A lysine, with a long greasy stem and a charged tip, sits among the helical residues at one side of this site, near a strip of β-strand. It belongs to an archaeal protein containing a pyruvate/ketoisovalerate oxidoreductase catalytic domain, and our binder is a 122-residue nanobody. Every structure and effect here is computed, with designs judged at their predicted interface rather than measured.

Target: MDVVFVLIYAHLTPLKSKNLPEVVLLSYDIVIGGSGGQGVMSLVELLAECALREGGKVKVMKYKGLAQRGGSIKAFLRIGDVESPIVPLYSADLVVSLELAETLNVMEYVGNRTNVLIAEYRMPSVLNAMGIEKYPENIVDEFLHRGYYLLPAEKDLRENKLPVITLNTYMLGAISVMLHKLISDSTITEVLRGRLKRLLEENMKAYELGKRRMTEIIRS

Starting nanobody: QVQLQESGGGLVQAGGSLRLSCAASGNIFGIFAMGWYRQAPGKERELVAGIFPSGYKEYADSVKGRFTISRDNAKNTVYLQMNSLKPEDTAVYYCAVFRFRASRGSDEVDYWGQGTQVTVSS

Backbone model:
Amino acid sequence: MDVVFVLIYAHLTPLKSKNLPEVVLLSYDIVIGGSGGQGVMSLVELLAECALREGGKVKVMKYKGLAQRGGSIKAFLRIGDVESPIVPLYSADLVVSLELAETLNVMEYVGNRTNVLIAEYRMPSVLNAMGIEKYPENIVDEFLHRGYYLLPAEKDLRENKLPVITLNTYMLGAISVMLHKLISDSTITEVLRGRLKRLLEENMKAYELGKRRMTEIIRS
Amino acid sequence: QVQLQESGGGLVQAGGSLRLSCAASGNIFGIFAMGWYRQAPGKERELVAGIFPSGYKEYADSVKGRFTISRDNAKNTVYLQMNSLKPEDTAVYYCAVFRFRASRGSDEVDYWGQGTQVTVSS
């Protein structure tokens, strides 16, 4: 059976889904945004290590936004067989934001198939604190209307007496629910334990809390 | 491009067993699930079993406990062990490869095999 015969036969068979190979794109594309100091790159690198352990190929890239908020960071993780580390516009499979307003800086990667996870956690910029720019207070309703998932990260960490430095691990818990078919929970927890020397117990609690919260949100 | 080659179909008596294999060309691990669909005459094609990159497995209710999906990553091959076969399992079985997606856009098969006939006689 050569390639031509297989393709012709496949096209003649009624199929439930599209049979055009260009859509495959050969990757699962993740964009993570946030402010400096929130551990955006640490989170991307952790997920990349997990994907490698599952037998995947990865490309990672850090992208500094040109001064919209100072200290804005976004990073790309592509899992699959791709040449470029850059995620195309409107094509991400998953967009994650570690800060509420920073979501605005990664929305350009959101397409029809994109899931969006947002930490409801506010870090007003220096320009906000100086009164030069207003923090965009009314964006929550817009995100909910778009079907984005808002996780009550600030409230959950506070009520469970978890330090704010565990925010990225809390969000990793939410990410793990979205990715459980690609990356097993045991792979994530193994990598976490291997990387964390301090606050391991707090980070594991944050991880489980984010996972539980995301599960509740999906079921509702 | 991904090409899929099924093998292992045939005629078997009720209560018997068959093992289907599907070899895939190309690098499909990391983001692709592999699985089996089947289509009986006059019916729509339905999912039988799927295996995901993390090792997570799904089965149709009608085959749970009788069918087992497995994967050999080194060979780029997925297997379906079919035990305790019933006449109702008679169908063309198609290997399928599909990209994992969140709930939005899930259920789309990206590549189909040509199919292999399984016939279970009474």
């Amino acid at each position: 059976m050569d390639v031509v015969f297989v393709l012709i036969y496949a096209h003649l068979t009624p199929l439930k889904s599209k049979n055009l190979p260009e859509v495959v794109l050969l990757s699962y594309d993740i964009v993570i945004g946030g402010s400096g100091g929130q551990g955006v790159m640490s989170l991307v690198e952790l997920l990349a290590e997990c994907a490698l352990r599952e037998g995947g190929k990865v490309k990672v890239m850090k992208y500094k936004g040109l001064a919209q908020r100072g200290g804005s960071i976004k990073a790309f993780l592509r899992i699959g067989d791709v040449e470029s580390p850059i995620v195309p516009l409107y094509s991400a499979d998953l967009v994650v934001s570690l800060e509420l307003a920073e979501t605005l800086n990664v929305m350009e990667y959101v397409g029809n198939r994109t899931n969006v996870l947002i930490a409801e956690y506010r870090m007003p910029s220096v320009l906000n604190a100086m009164g030069i720019e207003k923090y965009p207070e009314n964006i929550v309703d817009e995100f909910l209307h778009r079907g984005y998932y808002l996780l009550p990260a600030e409230k959950d960490l506070r009520e469970n007496k978890l330090p704010v430095i565990t925010l990225n691990t809390y969000m990793l818990g939410a990410i793990s629910v979205m990715l459980h078919k690609l990356i097993s929970d045991s792979t994530i927890t193994e990598v976490l334990r291997g990387r964390l020397k301090r606050l391991l117990e707090e980070n594991m609690k944050a991880y489980e809390l984010g996972k539980r919260r995301m599960t509740e949100i999906i079921r509702s | 491009q991904v090409q899929l080659q099924e093998s292992g179909g045939g005629l078997v008596q009720a209560g018997g067993s068959l093992r289907l294999s599907c070899a895939a060309s190309g690098n499909i691990f990391g983001i692709f699930a592999m699985g089996w669909y089947r289509q009986a005459p006059g019916k729509e094609r339905e999912l039988v079993a799927g295996i995901f990159p993390s090792g997570y497995k799904e089965y149709a209710d009608s085959v749970k406990g009788r069918f087992t999906i497995s994967r050999d990553n080194a060979k780029n091959t997925v297997y379906l062990q079919m035990n305790s076969l019933k006449p109702e399992d008679t169908a063309v079985y198609y290997c399928a490869v599909f990209r994992f997606r969140a709930s939005r856009g899930s259920d789309e098969v990206d590549y189909w095999g040509q199919g292999t006939q399984v016939t279970v006689s009474s």

Numbering runs sequentially along each chain, with no antibody scheme. Mutations are always in the nanobody, and each round builds on the current lead.

At the start, the nanobody's CDR2 loop gathers around that lysine, the target's Lys181. Ile31 in CDR1 rests on the target's Leu26 and Ile79, while Phe100 in CDR3 lies against its Tyr28, Leu179, Lys181 and Leu182.

Problem: Does R104S+V109P retain less predicted affinity than the starting design?

Solution: No, it retains about the same. Ser104 drops the arginine's hydrogen bonds to the backbone of target Thr114 and Gly147, and position 109 makes no lasting contact either way. The nanobody shifts and its Arg99 bonds to the backbone of target Leu25, perhaps compensating. The starting design stays the lead.

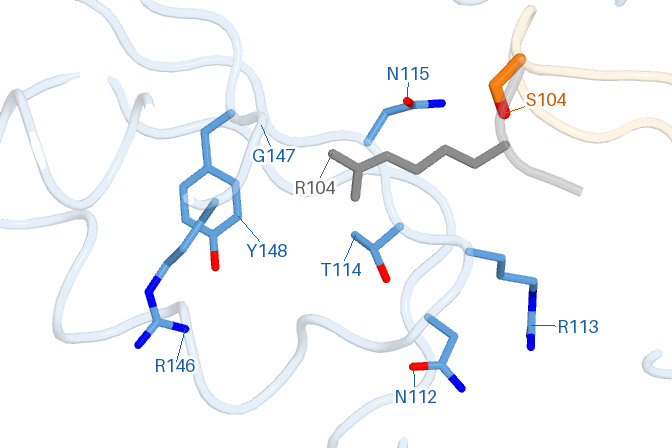
R104S near target Thr114 and Gly147, with the old side chain gray, the new one orange and target residues blue. In every panel, a dashed line is a polar contact in that particular model; a bond that most other predictions lack is treated as absent in the text.

Problem: Does F100Y+R104Y+Y111G compromise modelled binding?

Solution: Yes, it does, and no reliable pose emerges. Tyr100 adds a hydroxyl where phenylalanine met largely greasy surroundings, Tyr104 replaces the arginine that bonded to target backbone, and Gly111 removes a ring that grazed target Pro21. Any could contribute, so we discard the set.

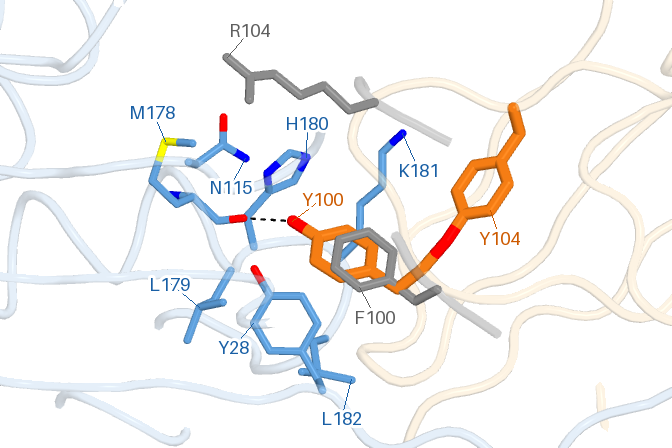
F100Y+R104Y with target Tyr28, Asn115 and Met178 through Leu182.

Problem: Is S54M+R104S+Y111E likely to gain or lose affinity?

Solution: It is likely to lose a great deal, and its placement becomes uncertain. Ser54 in CDR2 hydrogen-bonds to the backbone of target His180 and Lys181, a job methionine's bulkier side chain cannot do. R104S was tolerated earlier, so suspicion falls on Met54 or the new charge at 111. The lead is unchanged.

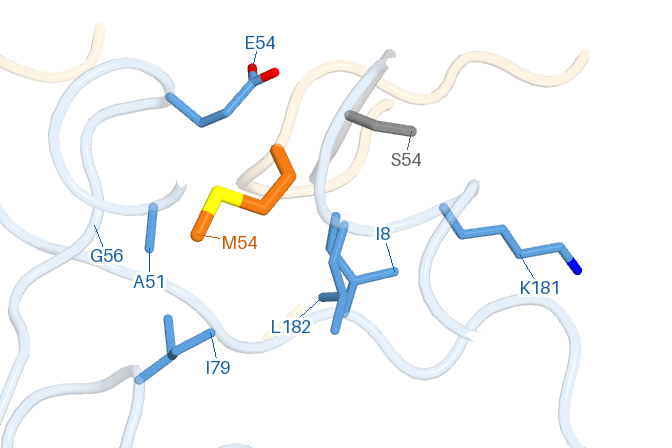
S54M with target Glu54, Lys181 and Leu182.

Problem: Does F52Y+A102S reduce predicted binding?

Solution: No, it increases it, giving us a new lead. Tyr52 leans on target Lys181 just as phenylalanine did, while Ser102 gives up alanine's faint contact with target Asn115 and Met178. The gain may come from an accompanying shift in pose: Ile31 reaches target Leu182, Ser103 bonds to the backbone of target Met178, and Arg104 meets target Ile218. Neither mutation can claim sole credit.

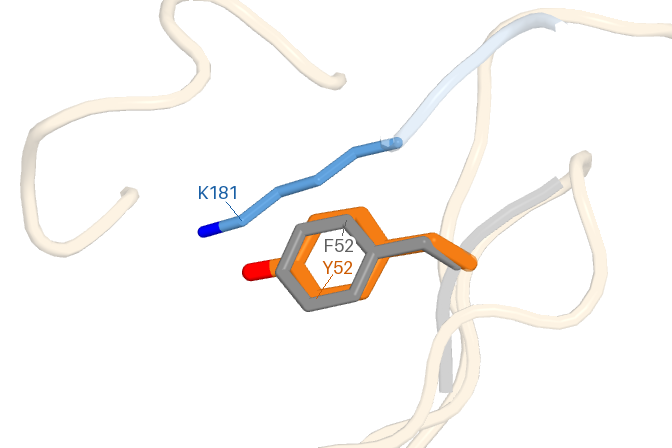
F52Y beside target Lys181.

Problem: How does F32R+S103P affect modelled binding?

Solution: Very unfavourably, with no dependable pose, so the lead stands. Phe32 in CDR1 only brushed target Leu26, whereas Ser103 touched target Met178 and bonded to its backbone. Proline cannot donate that bond and restricts the loop's shape, though this pairing cannot tell us whether that is the cause.

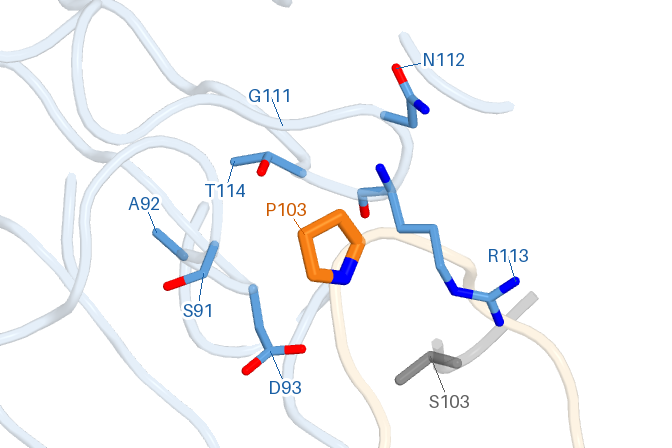
S103P, laid onto the earlier design's pose, with target Asp93, Arg113 and Thr114.

Problem: I need predicted binding at least as good as the current lead's. Does S54L+F100W+S103L clear that bar?

Solution: No, it falls far short, and the model cannot settle on a pose. Both serines bonded to target backbone, and both become larger side chains with no hydroxyl. Tryptophan also needs more room than Phe100 did beside target Tyr28 and Leu182. Crowding and lost hydrogen bonds are plausible explanations, and we keep the lead.

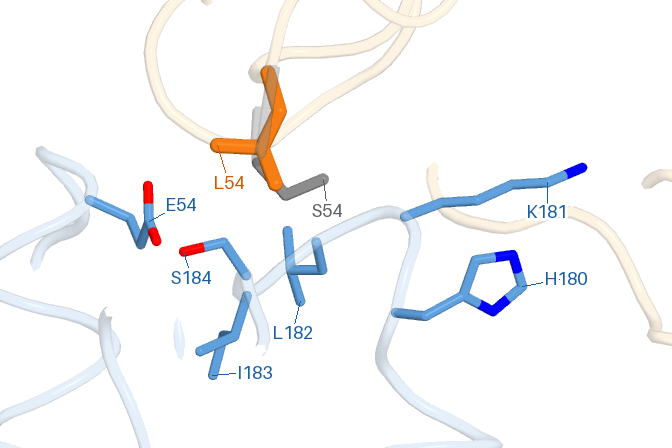
S54L with target Glu54 and His180 through Ser184.

Problem: Does G30E+R99E retain less computed affinity than the current lead?

Solution: Yes, far less, and it is dropped. Arg99 formed a salt bridge with target Asp93 and bonded to the backbone of target Ser27, so glutamate probably turns attraction into repulsion. Glu30 adds bulk and charge where glycine skimmed target Gly56 and Leu182. With no trustworthy pose, we cannot separate the two.

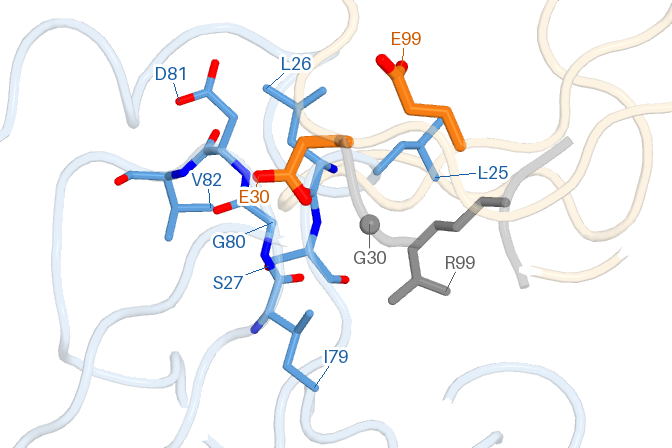
G30E+R99E, laid onto the earlier design's pose, with target Leu25, Ser27 and Asp81.

Problem: Does I31Q+G105S compromise predicted binding?

Solution: Yes, severely, leaving the docking unresolved and the lead in place. Ile31 nestled among target Leu26, Ser27, Tyr28, Ile79 and Leu182, a mostly hydrophobic patch that should suit glutamine's amide poorly. Gly105 had no stable contact, making position 31 the likelier culprit, although serine could alter the CDR3 loop.

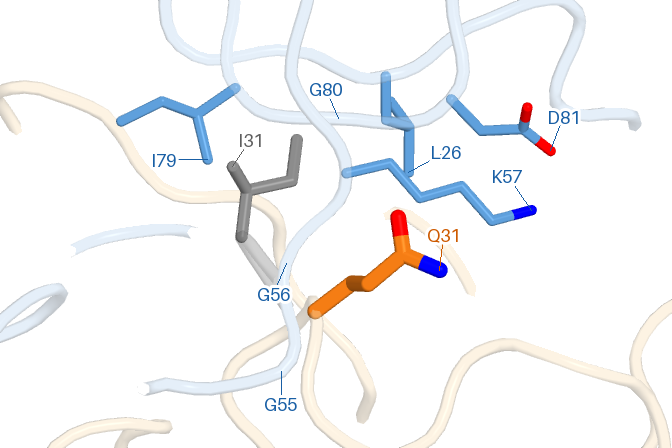
I31Q with target Leu26, Gly56 and Ile79.

Problem: Is F29A+F100P+G105S likely to gain or lose affinity?

Solution: It is likely to lose affinity, so the lead holds. Pro100 keeps phenylalanine's contact with target Lys181 and Leu182 but misses Tyr28. Ala29 newly grazes target Asp81, and position 105 remains unengaged. Arg101 and Glu108 pick up target Arg113, apparently too little to offset losses that include Ser103's bond to target Met178 and Arg104's contact with target Ile218.

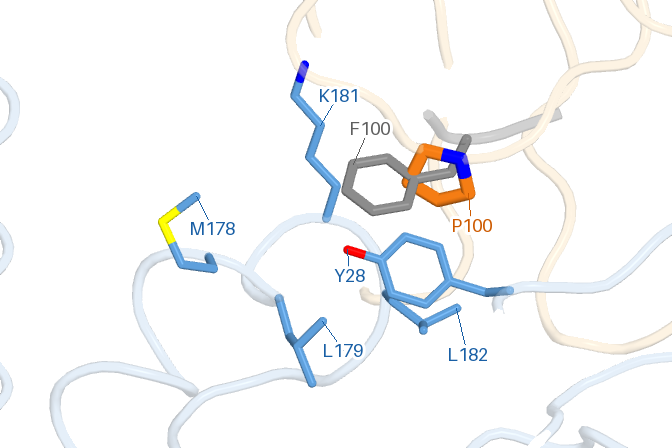
F100P with target Tyr28, Lys181 and Leu182.

Problem: Does S103R+R104I reduce modelled binding?

Solution: Yes, it reduces it, and we set it aside. Arg103 leaves target Met178 for Arg113 and the backbone of Thr114. Ile104 keeps neither the old arginine's hydrogen bond to target Tyr149 nor its contact with Ile218. Giving up the helical surface to sit beside another positive charge looks like a poor trade.

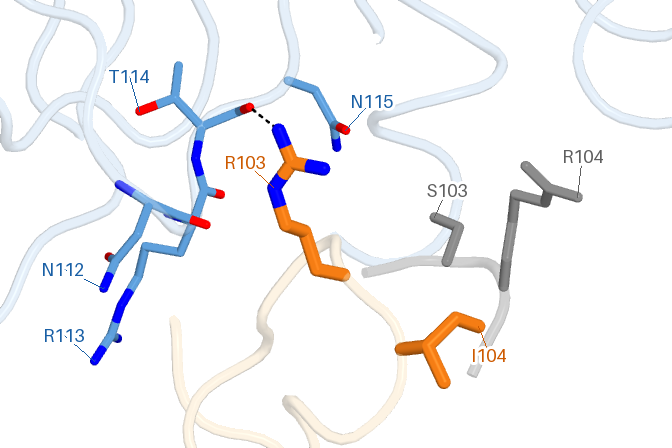
S103R+R104I, with the old binder laid onto the new pose, near target Arg113 and Thr114.

Problem: How does A33G+F100P+S103P affect predicted binding?

Solution: Very favourably, and it becomes the current lead. Pro100 preserves phenylalanine's contacts with target Tyr28, Lys181 and Leu182. Pro103 trades serine's hydrogen bond for nonpolar contact spanning target Met178 and Ile218. Between them, the backbones of Arg101 and Ser102 now bond to target Asn115 and Lys181 respectively, and Arg101 also rests against target Arg113.

Each proline has appeared in a losing variant, so context matters. Together they may hold CDR3 in a shape that fits, while position 33, which has no steady target contact before or after, may make room within the nanobody. The three contributions cannot be separated.

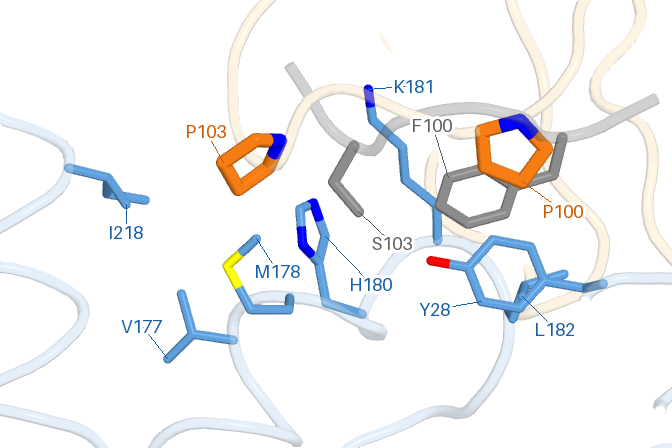
S103P+F100P with target Tyr28, Met178, Lys181, Leu182 and Ile218.

Problem: I need predicted binding that at least matches the current lead's. Does F32R+R104S+S106P manage it?

Solution: Yes, it roughly matches it, without replacing it. Phe32 grazed target Leu25, whereas Arg32 bonds to the backbone of target Ser27. Arg99 loses its own bond there and moves beside target Arg113. Ser104 only brushes target Ile218, which arginine both touched and bonded to, and position 106 stays unengaged. The exchanges seem to even out.

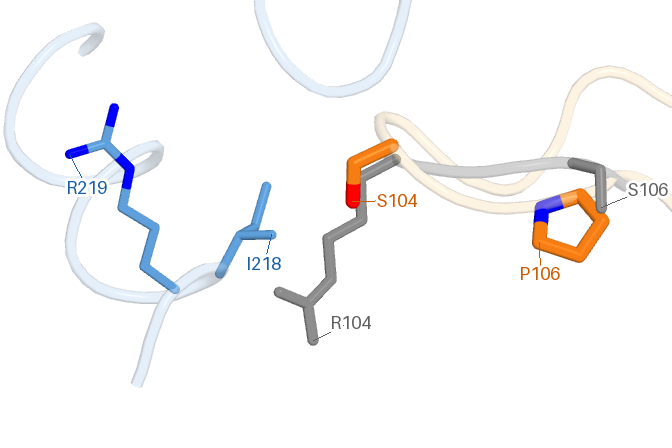
R104S+S106P near target Ile218 and Arg219.

Problem: Does S54N+P100D retain less modelled affinity than the current lead?

Solution: Yes, far less, with no credible pose, so it goes no further. Asparagine can hydrogen-bond but may be too large for Ser54's niche against target His180 and Lys181. Asp100 frees a backbone that proline constrained and brings charge to the greasy surface of target Tyr28 and Leu182. Either could be costly.

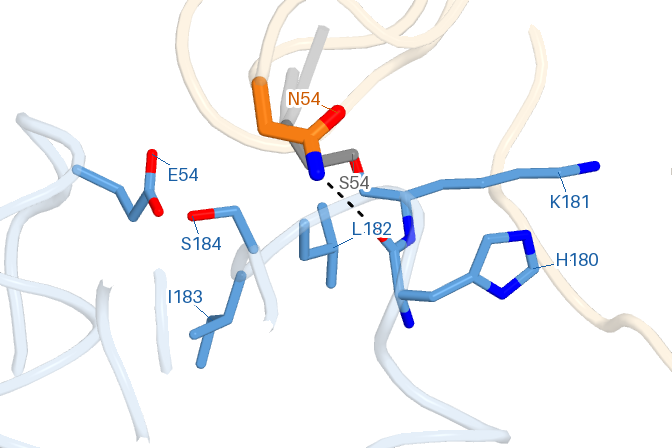
S54N with target Glu54 and His180 through Ser184.

Problem: Does F32R+K57I compromise computed binding?

Solution: Yes, it does, and the lead stays. Arg32 swaps phenylalanine's light touch on target Leu25 for contact with Leu26 and a bond to Ser27's backbone. Position 57 has no lasting contact as either residue, yet the pose shifts. Ile31 and Pro100 both lose target Tyr28, and Arg99 loses its bond to target Ser27, which together may explain the decline.

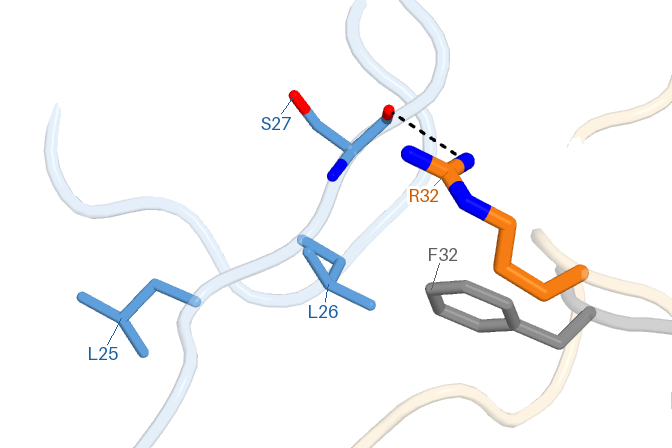
F32R with target Leu25, Leu26 and Ser27.

Problem: Is F32R+S106P likely to gain or lose affinity?

Solution: Likely neither, so we keep the lead. Arg32 again reaches target Leu26 and Ser27 while Arg99 surrenders its Ser27 bond and approaches target Arg113. Pro106, like serine, stays uninvolved. Ile31 exchanges target Tyr28 for Gly80, and Asn27 loses its bond to target Asp81. The similar result with R104S added suggests that Arg104 is dispensable here.

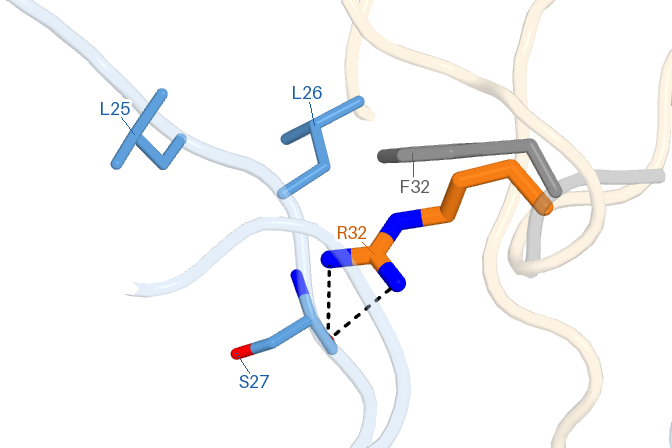
F32R beside target Leu25 through Ser27.

The best design overall carries A33G+F52Y+F100P+A102S+S103P. Its interface is confidently modelled, and it is predicted to bind far better than the start.

Final nanobody: QVQLQESGGGLVQAGGSLRLSCAASGNIFGIFGMGWYRQAPGKERELVAGIYPSGYKEYADSVKGRFTISRDNAKNTVYLQMNSLKPEDTAVYYCAVFRPRSPRGSDEVDYWGQGTQVTVSS

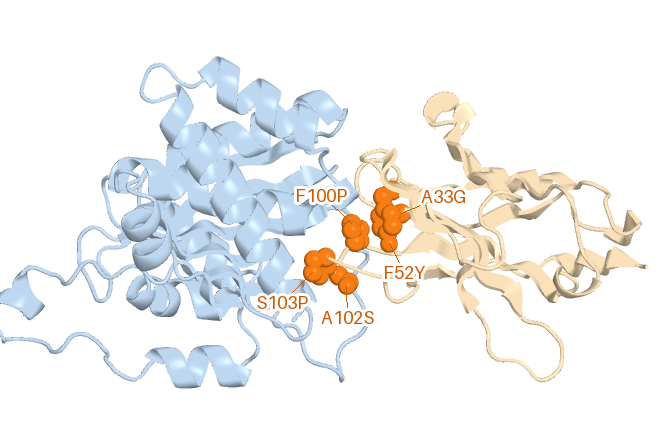
The final complex, with the target pale blue, the nanobody pale orange and side chains that differ from the start as orange spheres.

The predictions favor a binder that wraps the target's Lys181. Aromatic rings at 52 and 56 lie against it, a small serine at 54 bonds to its backbone, the backbone at 102 and 105 adds hydrogen bonds, and Asp107 pairs with its charge.

Nearby, they favor hydrophobic Ile31 on the target's Leu26, Tyr28 and Ile79 patch, and prolines at 100 and 103, accompanied by Gly33, against its Leu182, Met178 and Ile218. Arg99 and Glu108 supply opposite charges for the target's Asp93 and Arg113.

Though they were only tested in combination, the changes to avoid are larger residues at 54, a polar residue at 31, acids at 99 or 100, and long or bulky side chains at 103. Positions 104 and 106 look more forgiving, and arginine at 32 seems at best to take over a bond that Arg99 already makes.